# Reshaping an antibody against a phage double-strand binding protein

The starting design is an antibody Fv modelled against a lysine-rich helix, and the neighbouring loop and strand, of the double-strand binding protein from Salasmaviridae.

Target sequence: MAKKITRTITQSHIVVGELQDNQIIEIGSIVEDVKVDEVKALKIIRKAFPERNVLVLEVKIEEGLYEISQDDFVKYGKKVEAPVEEAKESSEEVVA

Starting design: VH: QVQLVQSGAEVKKPGASVKVSCKASGYTFTDQSIHWVRQAPGQGLEWMGWIIPYTGNTNYAQKVQGRVTMTADTSTSTAYMDLRSLRSDDTAVYYCARDDDDDDNDVWGQGTTVTVSS VL: DIVMTQTPLSLSVTPGQPASISCKSSQSLDNADGKSYLYWYLQKPGQPPQLLIYEASNRASGVPDRFSGSGSGTDFTLKISRVEAEDVGIYYCMQNLESPYTFGQGTKVEIK

Predicted starting complex, target first:
């Protein structure tokens, strides 16, 4: 049985609308890997669509618990050296 | 130039309501959130809420939830803050502020003094 | 609510000398985007507040480089390298990570 490493990841799903001929049309959504309120979401979508009349229809905050096996974490992760002095003998691992 | 001009000072009795206006010019009113912040005499700043003018969506501080209504009139580029059931501790200067989407410049109104006294 | 605690609450500074103001939050202001949602404002006598520092360390437009912000997590500092007469007023830290947005109590800076 492989050991697991878990982390909570927060995502904000920003539902984007656009004003077209006095009607609001949902044009899609943007996912941000951070918690944002509607004010921050509005800034994000205006930077993403600078020439369009876009607005935030909804922000859905989703928290997910993600896991990866310890073997996969070591295989795909990069081992970092410990801070100065005491960490001189640390080595970069080669993972398969 | 970007400017927020607020309505004049108000004197009210406890239990009354006050409606403060905040007229925007020099930018597209519907593009930016408007925040309301108050400051009691000799005290610090207290955030009351924001409104997004185009959608009318609002978020209020829990302390004023139920007594405050923030609205925006996009045809006149004017935001409003309506505070009901006034108490003496609502005596403050009320500011509106435009939130800057680049985070490097903000704009505040000049403030509106509301005095609540018997 | 995130509580913001400033120290000192009052500061009397000889012109040309440095000043330092601490702001501590009751919980981390760091977000997963790598930003700290901490802002510094100055309210000069008789004026509305004006933004000095956004996202902990970035100077707002037109703010002199003698102002600097630093910190992360729950501990933040505003420094004025050489206080000038025009710097008098009340300095506030503010967070907008979570509603309600909250301010510190303010630090009054005076020239002695």
């Amino acid at each position: 049985m492989a050991k697991k490493i878990t982390r909570t990841i927060t995502q904000s799903h920003i539902v984007v609308g656009e004003l077209q001929d006095n009607q609001i049309i949902e044009i899609g959504s943007i996912v941000e890997d951070v918690k944002v309120d509607e004010v921050k979401a509005l800034k994000i979508i205006r930077k993403a669509f600078p020439e369009r009349n876009v607005l935030v229809l909804e922000v859905k905050i989703e928290e997910g618990l993600y896991e990866i096996s310890q073997d996969d974490f070591v295989k795909y992760g990069k081992k970092v050296e410990a801070p100065v002095e005491e960490a001189k003998e640390s080595s970069e691992e080669v993972v398969a | 130039q970007v400017q927020l001009v607020q309505s004049g000072a108000e004197v009210k009795k406890p239990g009354a309501s006050v409606k403060v206006s905040c007229k925007a010019s020099g930018y597209t009113f519907t593009d930016q959130s408007i925040h309301w912040v108050r400051q009691a005499p000799g005290q610090g700043l207290e955030w009351m809420g924001w409104i997004i003018p185009y959608t009318g969506n609002t978020n209020y501080a829990q302390k004023v939830q139920g007594r405050v209504t923030m609205t925006a009139d996009t045809s006149t580029s004017t935001a409003y803050m309506d505070l009901r059931s006034l108490r003496s501790d609502d005596t403050a200067v009320y500011y509106c502020a435009r939130d800057d989407d680049d985070d490097d410049n903000d704009v505040w109104g000049q403030g509106t003094t509301v005095t609540v006294s018997s | 609510d995130i509580v913001m605690t400033q120290t000192p609450l009052s500061l009397s500074v000889t012109p040309g000398q440095p000043a330092s103001i601490s702001c501590k939050s009751s919980q981390s202001l760091d977000n997963a985007d790598g930003k700290s949602y901490l802002y510094w404002y100055l309210q000069k006598p008789g004026q509305p507040p004006q933004l000095l520092i956004y996202e902990a360390s970035n100077r707002a437009s037109g703010v002199p480089d003698r102002f600097s912000g630093s910190g992360s997590g729950t501990d933040f500092t505003l420094k004025i390298s050489r206080v000038e007469a025009e710097d008098v007023g009340i300095y506030y830290c503010m967070q907008n990570l979570e509603s309600p947005y909250t301010f510190g109590q303010g630090t009054k800076v005076e020239i002695k």

Binder residues are marked HC (heavy chain) or LC (light chain) and numbered sequentially along each chain; unmarked residues belong to the target. Aspartates in the third heavy loop pair with K43 and R46, the second heavy loop covers E38, V39 and L55, and the light chain meets V34, K35, D37 and K40.

All structures and binding effects are model predictions, so experiments could show otherwise.

## Round 1

Problem: Is HC Q32->W predicted to reduce binding?

Solution: No, predicted binding holds. The glutamine, in the first heavy loop, only grazes R46. The tryptophan variant cannot be placed reliably, so its contacts are unknown. The starting design stays.

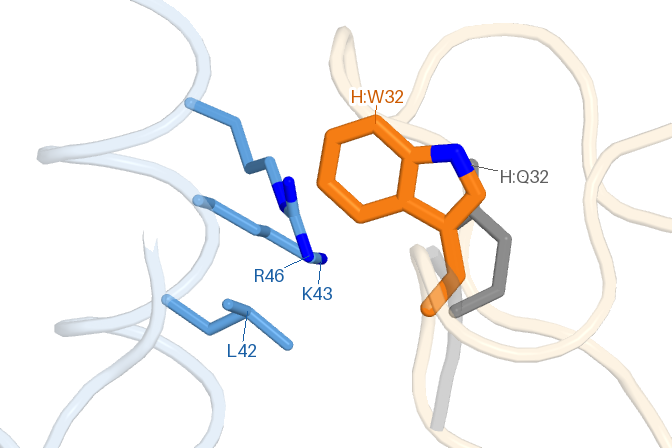
HC Q32->W, with the old side chain gray, the new one orange, and target L42, K43 and R46 blue. Dashes in these pictures mark polar contacts in a single prediction; the text follows the consensus of the predictions, so the two can differ.

## Round 2

Problem: Is the HC Q32->E variant expected to bind worse?

Solution: No, about equally in the model. Glutamate could in principle pair with nearby R46, but it forms no lasting target contact and is not kept.

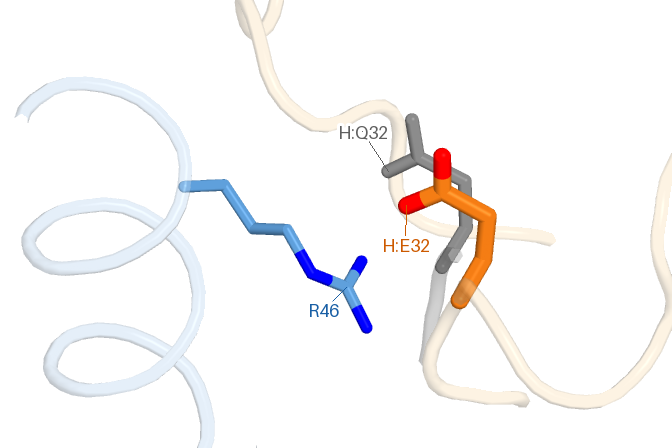
HC Q32->E beside target R46.

## Round 3

Problem: Should we expect HC W50->F with LC Y101->E to bind worse than the best design so far?

Solution: Yes, predicted binding is worse, and both are dropped. The tryptophan lies against E38 and V39, and the tyrosine hydrogen-bonds to D37. The variant has no dependable structure, but a smaller ring may cover less surface, and glutamate may repel D37.

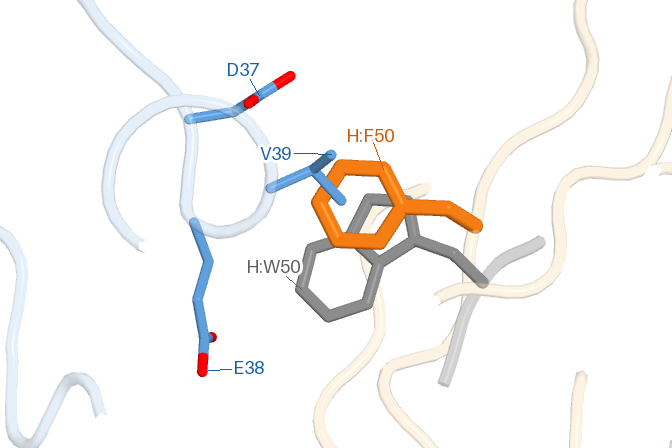
HC W50->F with target D37, E38 and V39.

## Round 4

Problem: Does HC N57->S reduce predicted affinity?

Solution: No, it raises predicted affinity and is kept. In the second heavy loop, serine preserves asparagine's hydrogen bond to E38 without pressing against that residue. HC D101 also stops packing against R46. No contact is added, so perhaps the shorter side chain makes the bond with less crowding.

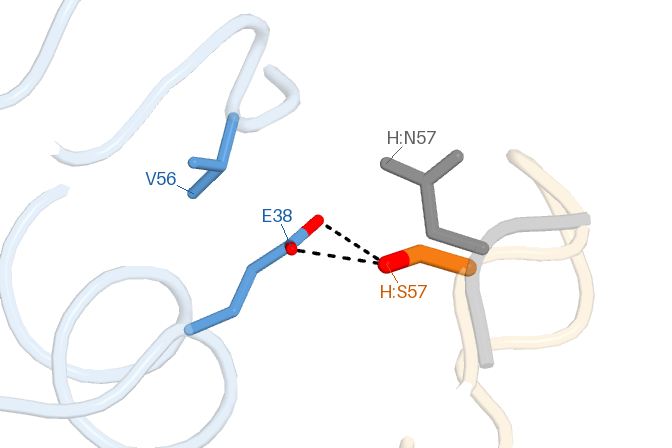
HC N57->S with target E38 and V56.

## Round 5

Problem: Up, down, or flat: predicted binding after HC D100->W and LC N31->W?

Solution: Down, so neither is kept. Beforehand, the aspartate's backbone hydrogen-bonds to K43 and the asparagine rests on V34. Two large rings may be hard to accommodate, though no trustworthy arrangement emerges to show this.

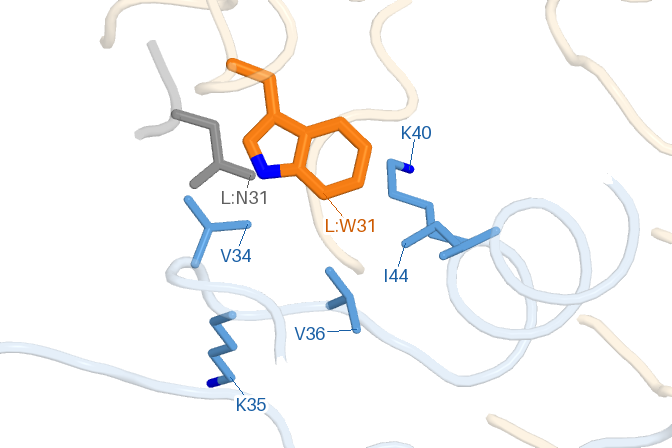
LC N31->W among target V34, K35, V36 and K40.

## Round 6

Problem: Does LC N31->Y reduce modelled binding?

Solution: Yes, modelled binding falls, and asparagine stays. Tyrosine in the first light loop extends the V34 contact to V36 and K40, and HC D101 gains a salt bridge with R46. However, LC Y37 leaves K40, and HC D102 loses its bridge with K47. The ring may disturb more useful contacts than it adds.

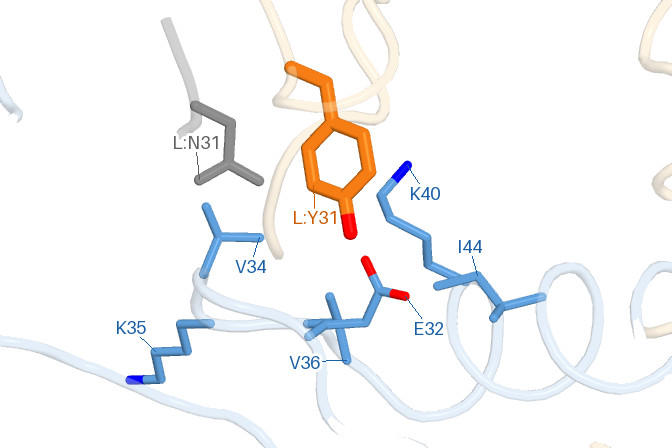
LC N31->Y with target V34, V36 and K40.

## Round 7

Problem: Is the variant with HC S33->I and LC N31->F predicted to bind worse?

Solution: Yes, far worse in the model, and it is discarded. The serine sits against V39 and the asparagine against V34. Greasier side chains might seem suited to valines, but no reliable complex results. Added bulk at either site could be responsible.

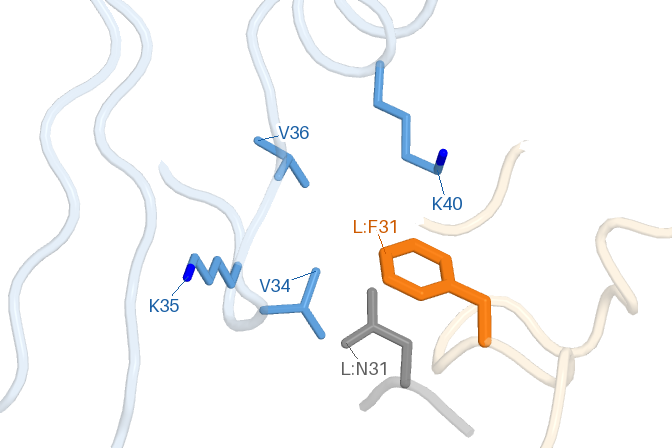
LC N31->F near target V34, K35, V36 and K40.

## Round 8

Problem: Should we expect HC Q32->F with LC N96->D to bind worse than the best design so far?

Solution: No, it is expected to bind better, and both carry forward. Phenylalanine brushes L42, where glutamine has no stable contact. In the third light loop, aspartate retains the backbone hydrogen bond to K40 and brings a negative charge near that lysine. This plausibly helps, although the two effects cannot be separated here.

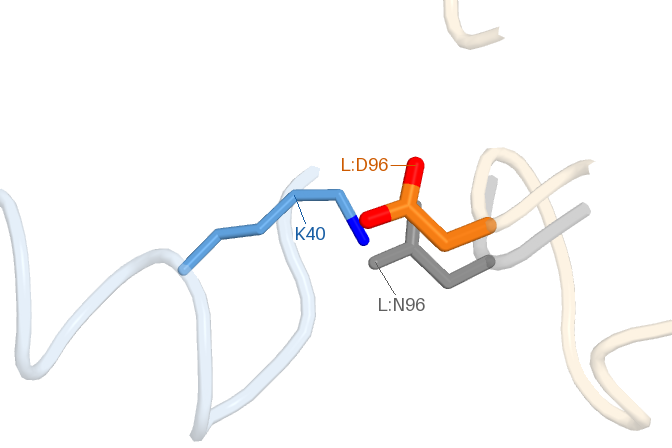
LC N96->D beside target K40.

## Round 9

Problem: Do HC S57->N and LC D96->N reduce computed affinity?

Solution: Yes, computed affinity drops sharply, and both reversals are rejected. The hydrogen bonds to E38 and K40 survive, and HC N57 again leans on E38, so contacts hardly explain the size of the loss. This variant is the starting design plus HC F32, which suggests that phenylalanine alone cannot supply the earlier gains.

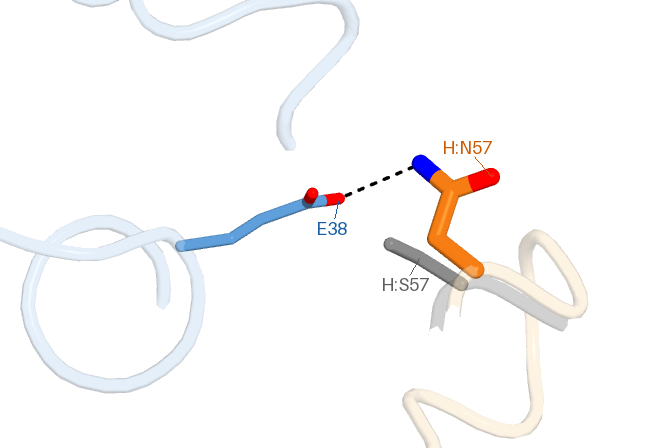
HC S57->N beside target E38.

## Round 10

Problem: Up, down, or flat: predicted binding after HC S33->D and HC S57->D?

Solution: Far down, so both serines stay. One touches V39 and the other hydrogen-bonds to E38. The variant's placement is uncertain, but burying a charge against valine or setting two acids together could each be costly.

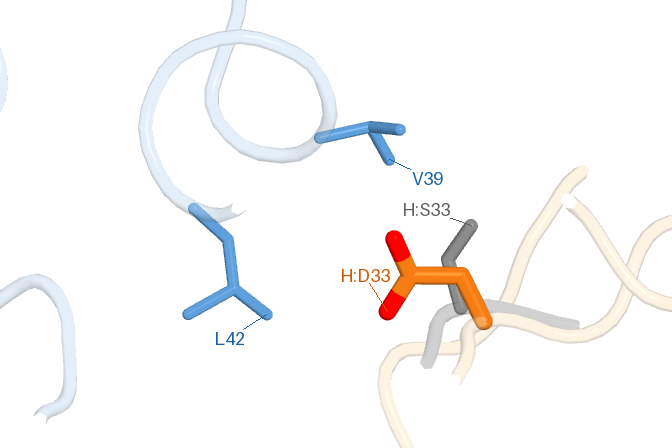
HC S33->D with target V39 and L42.

## Round 11

Problem: Do HC D100->Y and LC A32->G reduce modelled binding?

Solution: No, they increase modelled binding and are kept. Tyrosine lies against K43, which aspartate only skims; a ring can suit lysine's long carbon chain. Glycine keeps alanine's faint contact with V34 but not with target D33.

Elsewhere, LC D96 gains a salt bridge with K40, LC N31 hydrogen-bonds to the K35 backbone, HC I52 shifts from E38 to V39, and HC D103 loses its K43 bridge. The benefit may come from this wider resettling.

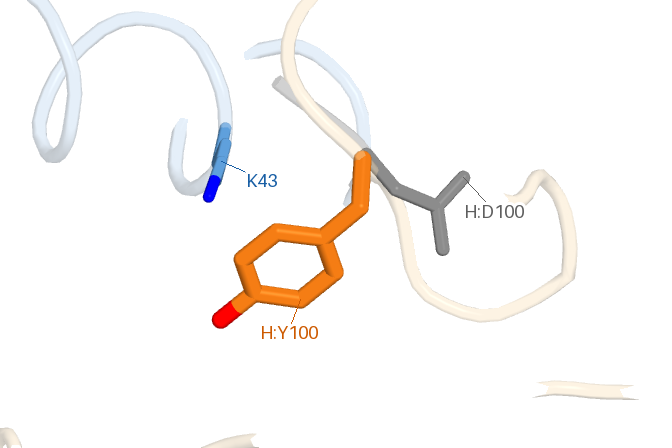
HC D100->Y beside target K43.

## Round 12

Problem: Is the variant with HC D99->Y and LC Y101->L expected to bind worse?

Solution: Yes, the prediction is far worse, and it is dropped. The replacements remove the charge that pairs with K43 and the hydroxyl available to bond with D37. Either loss could matter, but the new interface cannot be modelled with confidence.

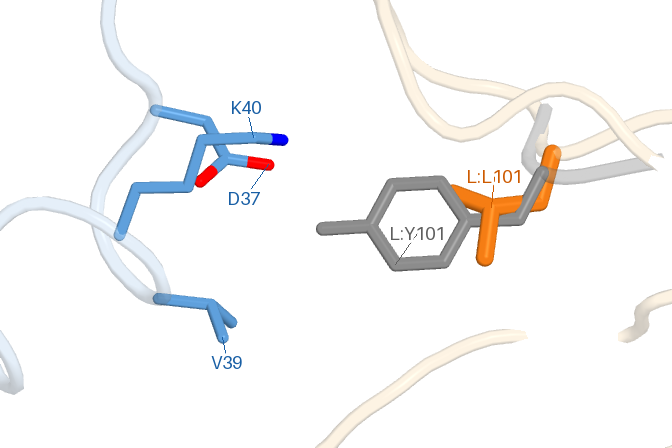
LC Y101->L with target D37, V39 and K40.

## Round 13

Problem: Should we expect HC Y54->K with LC Y37->R to bind worse than the best design so far?

Solution: No, it is predicted to bind better, and both are adopted. Lysine keeps tyrosine's packing against L55 and adds a hydrogen bond to N53. Arginine preserves the packing against K40, despite their like charges.

HC Y100 gains a backbone hydrogen bond to K43, HC D101 bridges to R46, and LC D96 settles against K40. Hydrogen bonds from HC T30 to R46 and LC N31 to K35 disappear. The additions may outweigh these losses and any repulsion.

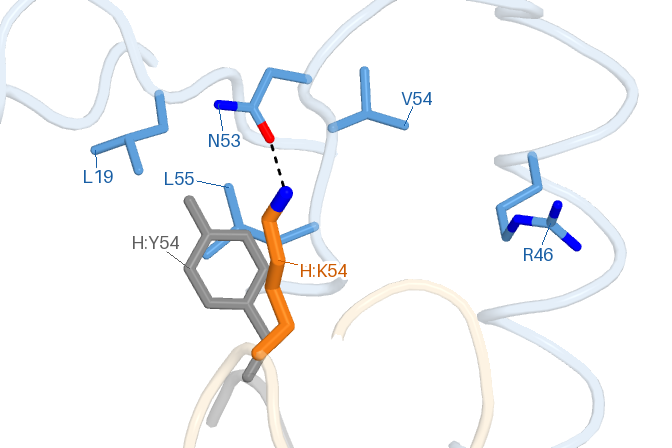
HC Y54->K with target N53, V54 and L55.

## Round 14

Problem: Do HC H35->M and HC I52->Y reduce predicted affinity?

Solution: Yes, predicted affinity falls greatly, and neither stays. Histidine and isoleucine both touch V39. Methionine makes no persistent contact, while tyrosine keeps L42 but trades V39 for E38. Uncovering V39 probably costs more than a new hydrogen bond from HC K54 to the V54 backbone returns.

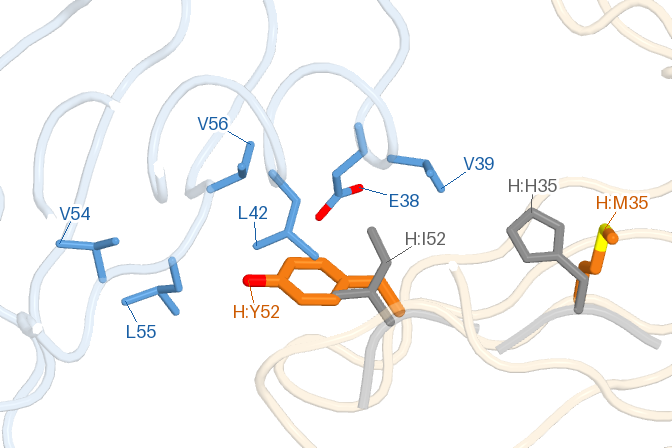
HC I52->Y and HC H35->M with target E38, V39 and L42.

## Round 15

Problem: Up, down, or flat: computed binding after LC R37->K?

Solution: Flat, so arginine remains. Lysine also rests against K40, without the close approach of like charges. That suggests the repulsion costs little here.

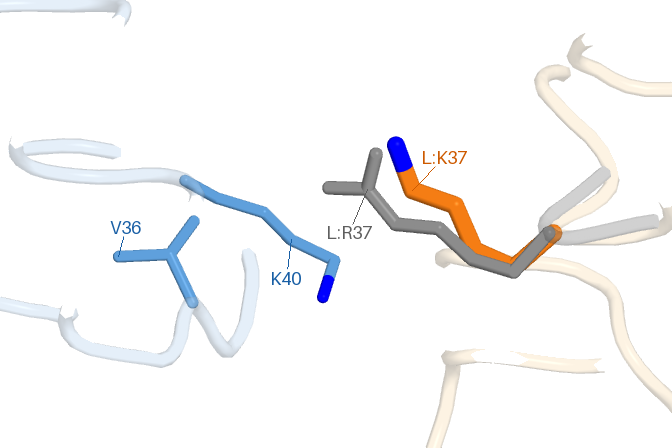
LC R37->K with target V36 and K40.

## Round 16

Problem: Do HC S33->G and HC T55->R reduce modelled binding?

Solution: Yes, modelled binding weakens, and both are dropped. Arginine extends threonine's L55 contact to L57, HC W50 reaches D37, and HC K54 bonds to the V54 backbone. But glycine gives up serine's V39 contact and merely grazes L42, while HC H35 also leaves V39. Poorer coverage of this valine is again a likely cause.

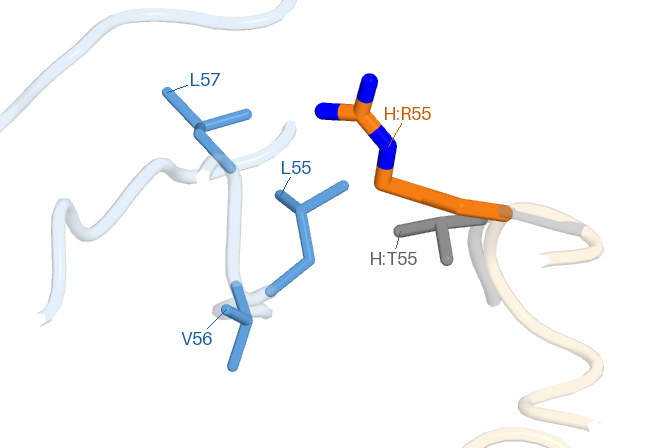
HC T55->R along target L55, V56 and L57.

## Round 17

Problem: Is the HC I52->L variant predicted to bind worse?

Solution: No, about equally in the model, and isoleucine stays. Leucine swaps L42 for E38 but still covers V39, which may be why it is tolerated. The bond from HC K54 to the V54 backbone appears again, without net benefit.

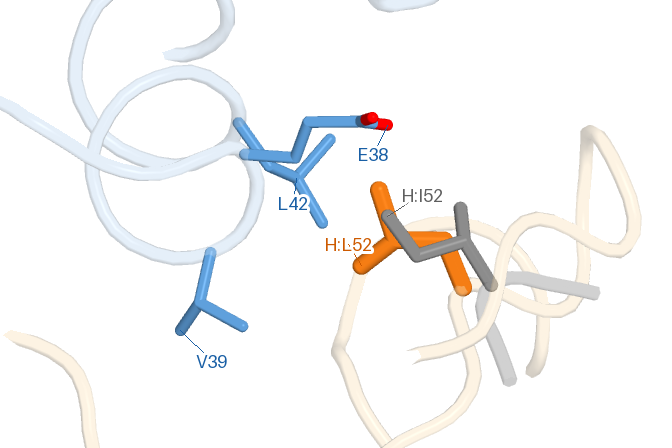
HC I52->L with target E38, V39 and L42.

## Round 18

Problem: Should we expect HC D31->T with LC N31->L to bind worse than the best design so far?

Solution: No, expected binding is about the same, and neither is adopted. Threonine keeps the backbone hydrogen bond to R46 but loses aspartate's packing and salt bridge. Leucine maintains the V34 contact, and LC R37 gains a hydrogen bond to the K35 backbone. The effects may be small or may cancel.

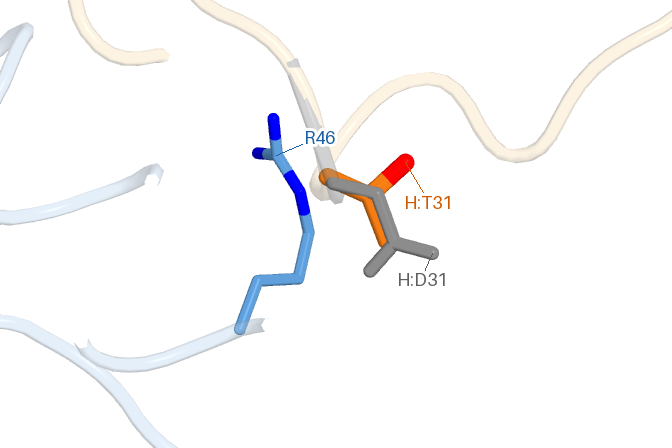
HC D31->T beside target R46.

## The final design and what the target wants

The best design overall comes from round 13 and is predicted to bind far better than the start. It carries HC Q32->F, HC Y54->K, HC N57->S, HC D100->Y, LC A32->G, LC Y37->R and LC N96->D.

Final design: VH: QVQLVQSGAEVKKPGASVKVSCKASGYTFTDFSIHWVRQAPGQGLEWMGWIIPKTGSTNYAQKVQGRVTMTADTSTSTAYMDLRSLRSDDTAVYYCARDYDDDDNDVWGQGTTVTVSS VL: DIVMTQTPLSLSVTPGQPASISCKSSQSLDNGDGKSRLYWYLQKPGQPPQLLIYEASNRASGVPDRFSGSGSGTDFTLKISRVEAEDVGIYYCMQDLESPYTFGQGTKVEIK

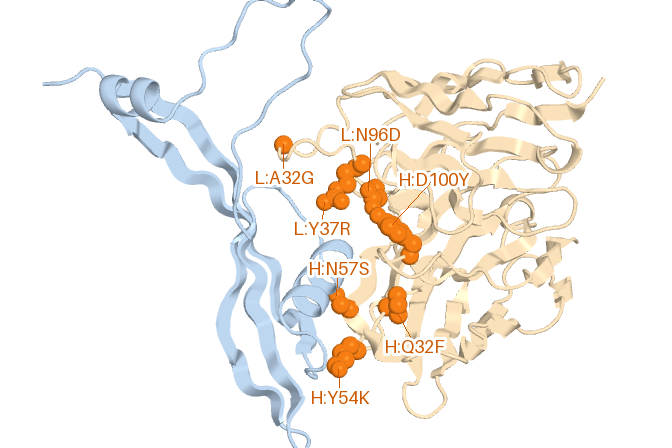
The final complex, with the target pale blue, the binder pale orange and side chains that differ from the start as orange spheres.

The predictions favor snug packing around V39 by HC S33, HC H35, HC W50 and isoleucine or leucine at HC 52. They also favor acids facing the helix's positive charges: LC D96 at K40, HC D99 at K43, HC D31 and HC D101 at R46, and HC D102 at K47.

Around this core, they favor hydrogen-bond donors: small HC S57 for E38, LC Y101 for D37 and K40, and long HC K54 for N53. Arginine and lysine serve about equally at LC 37. Only HC S57 shows its benefit alone; the other retained replacements arrive in pairs.

The predictions argue against aromatic rings at LC 31 and, from paired replacements, against uncovering V39, placing acids beside D37 or E38, and removing HC D99 together with LC Y101.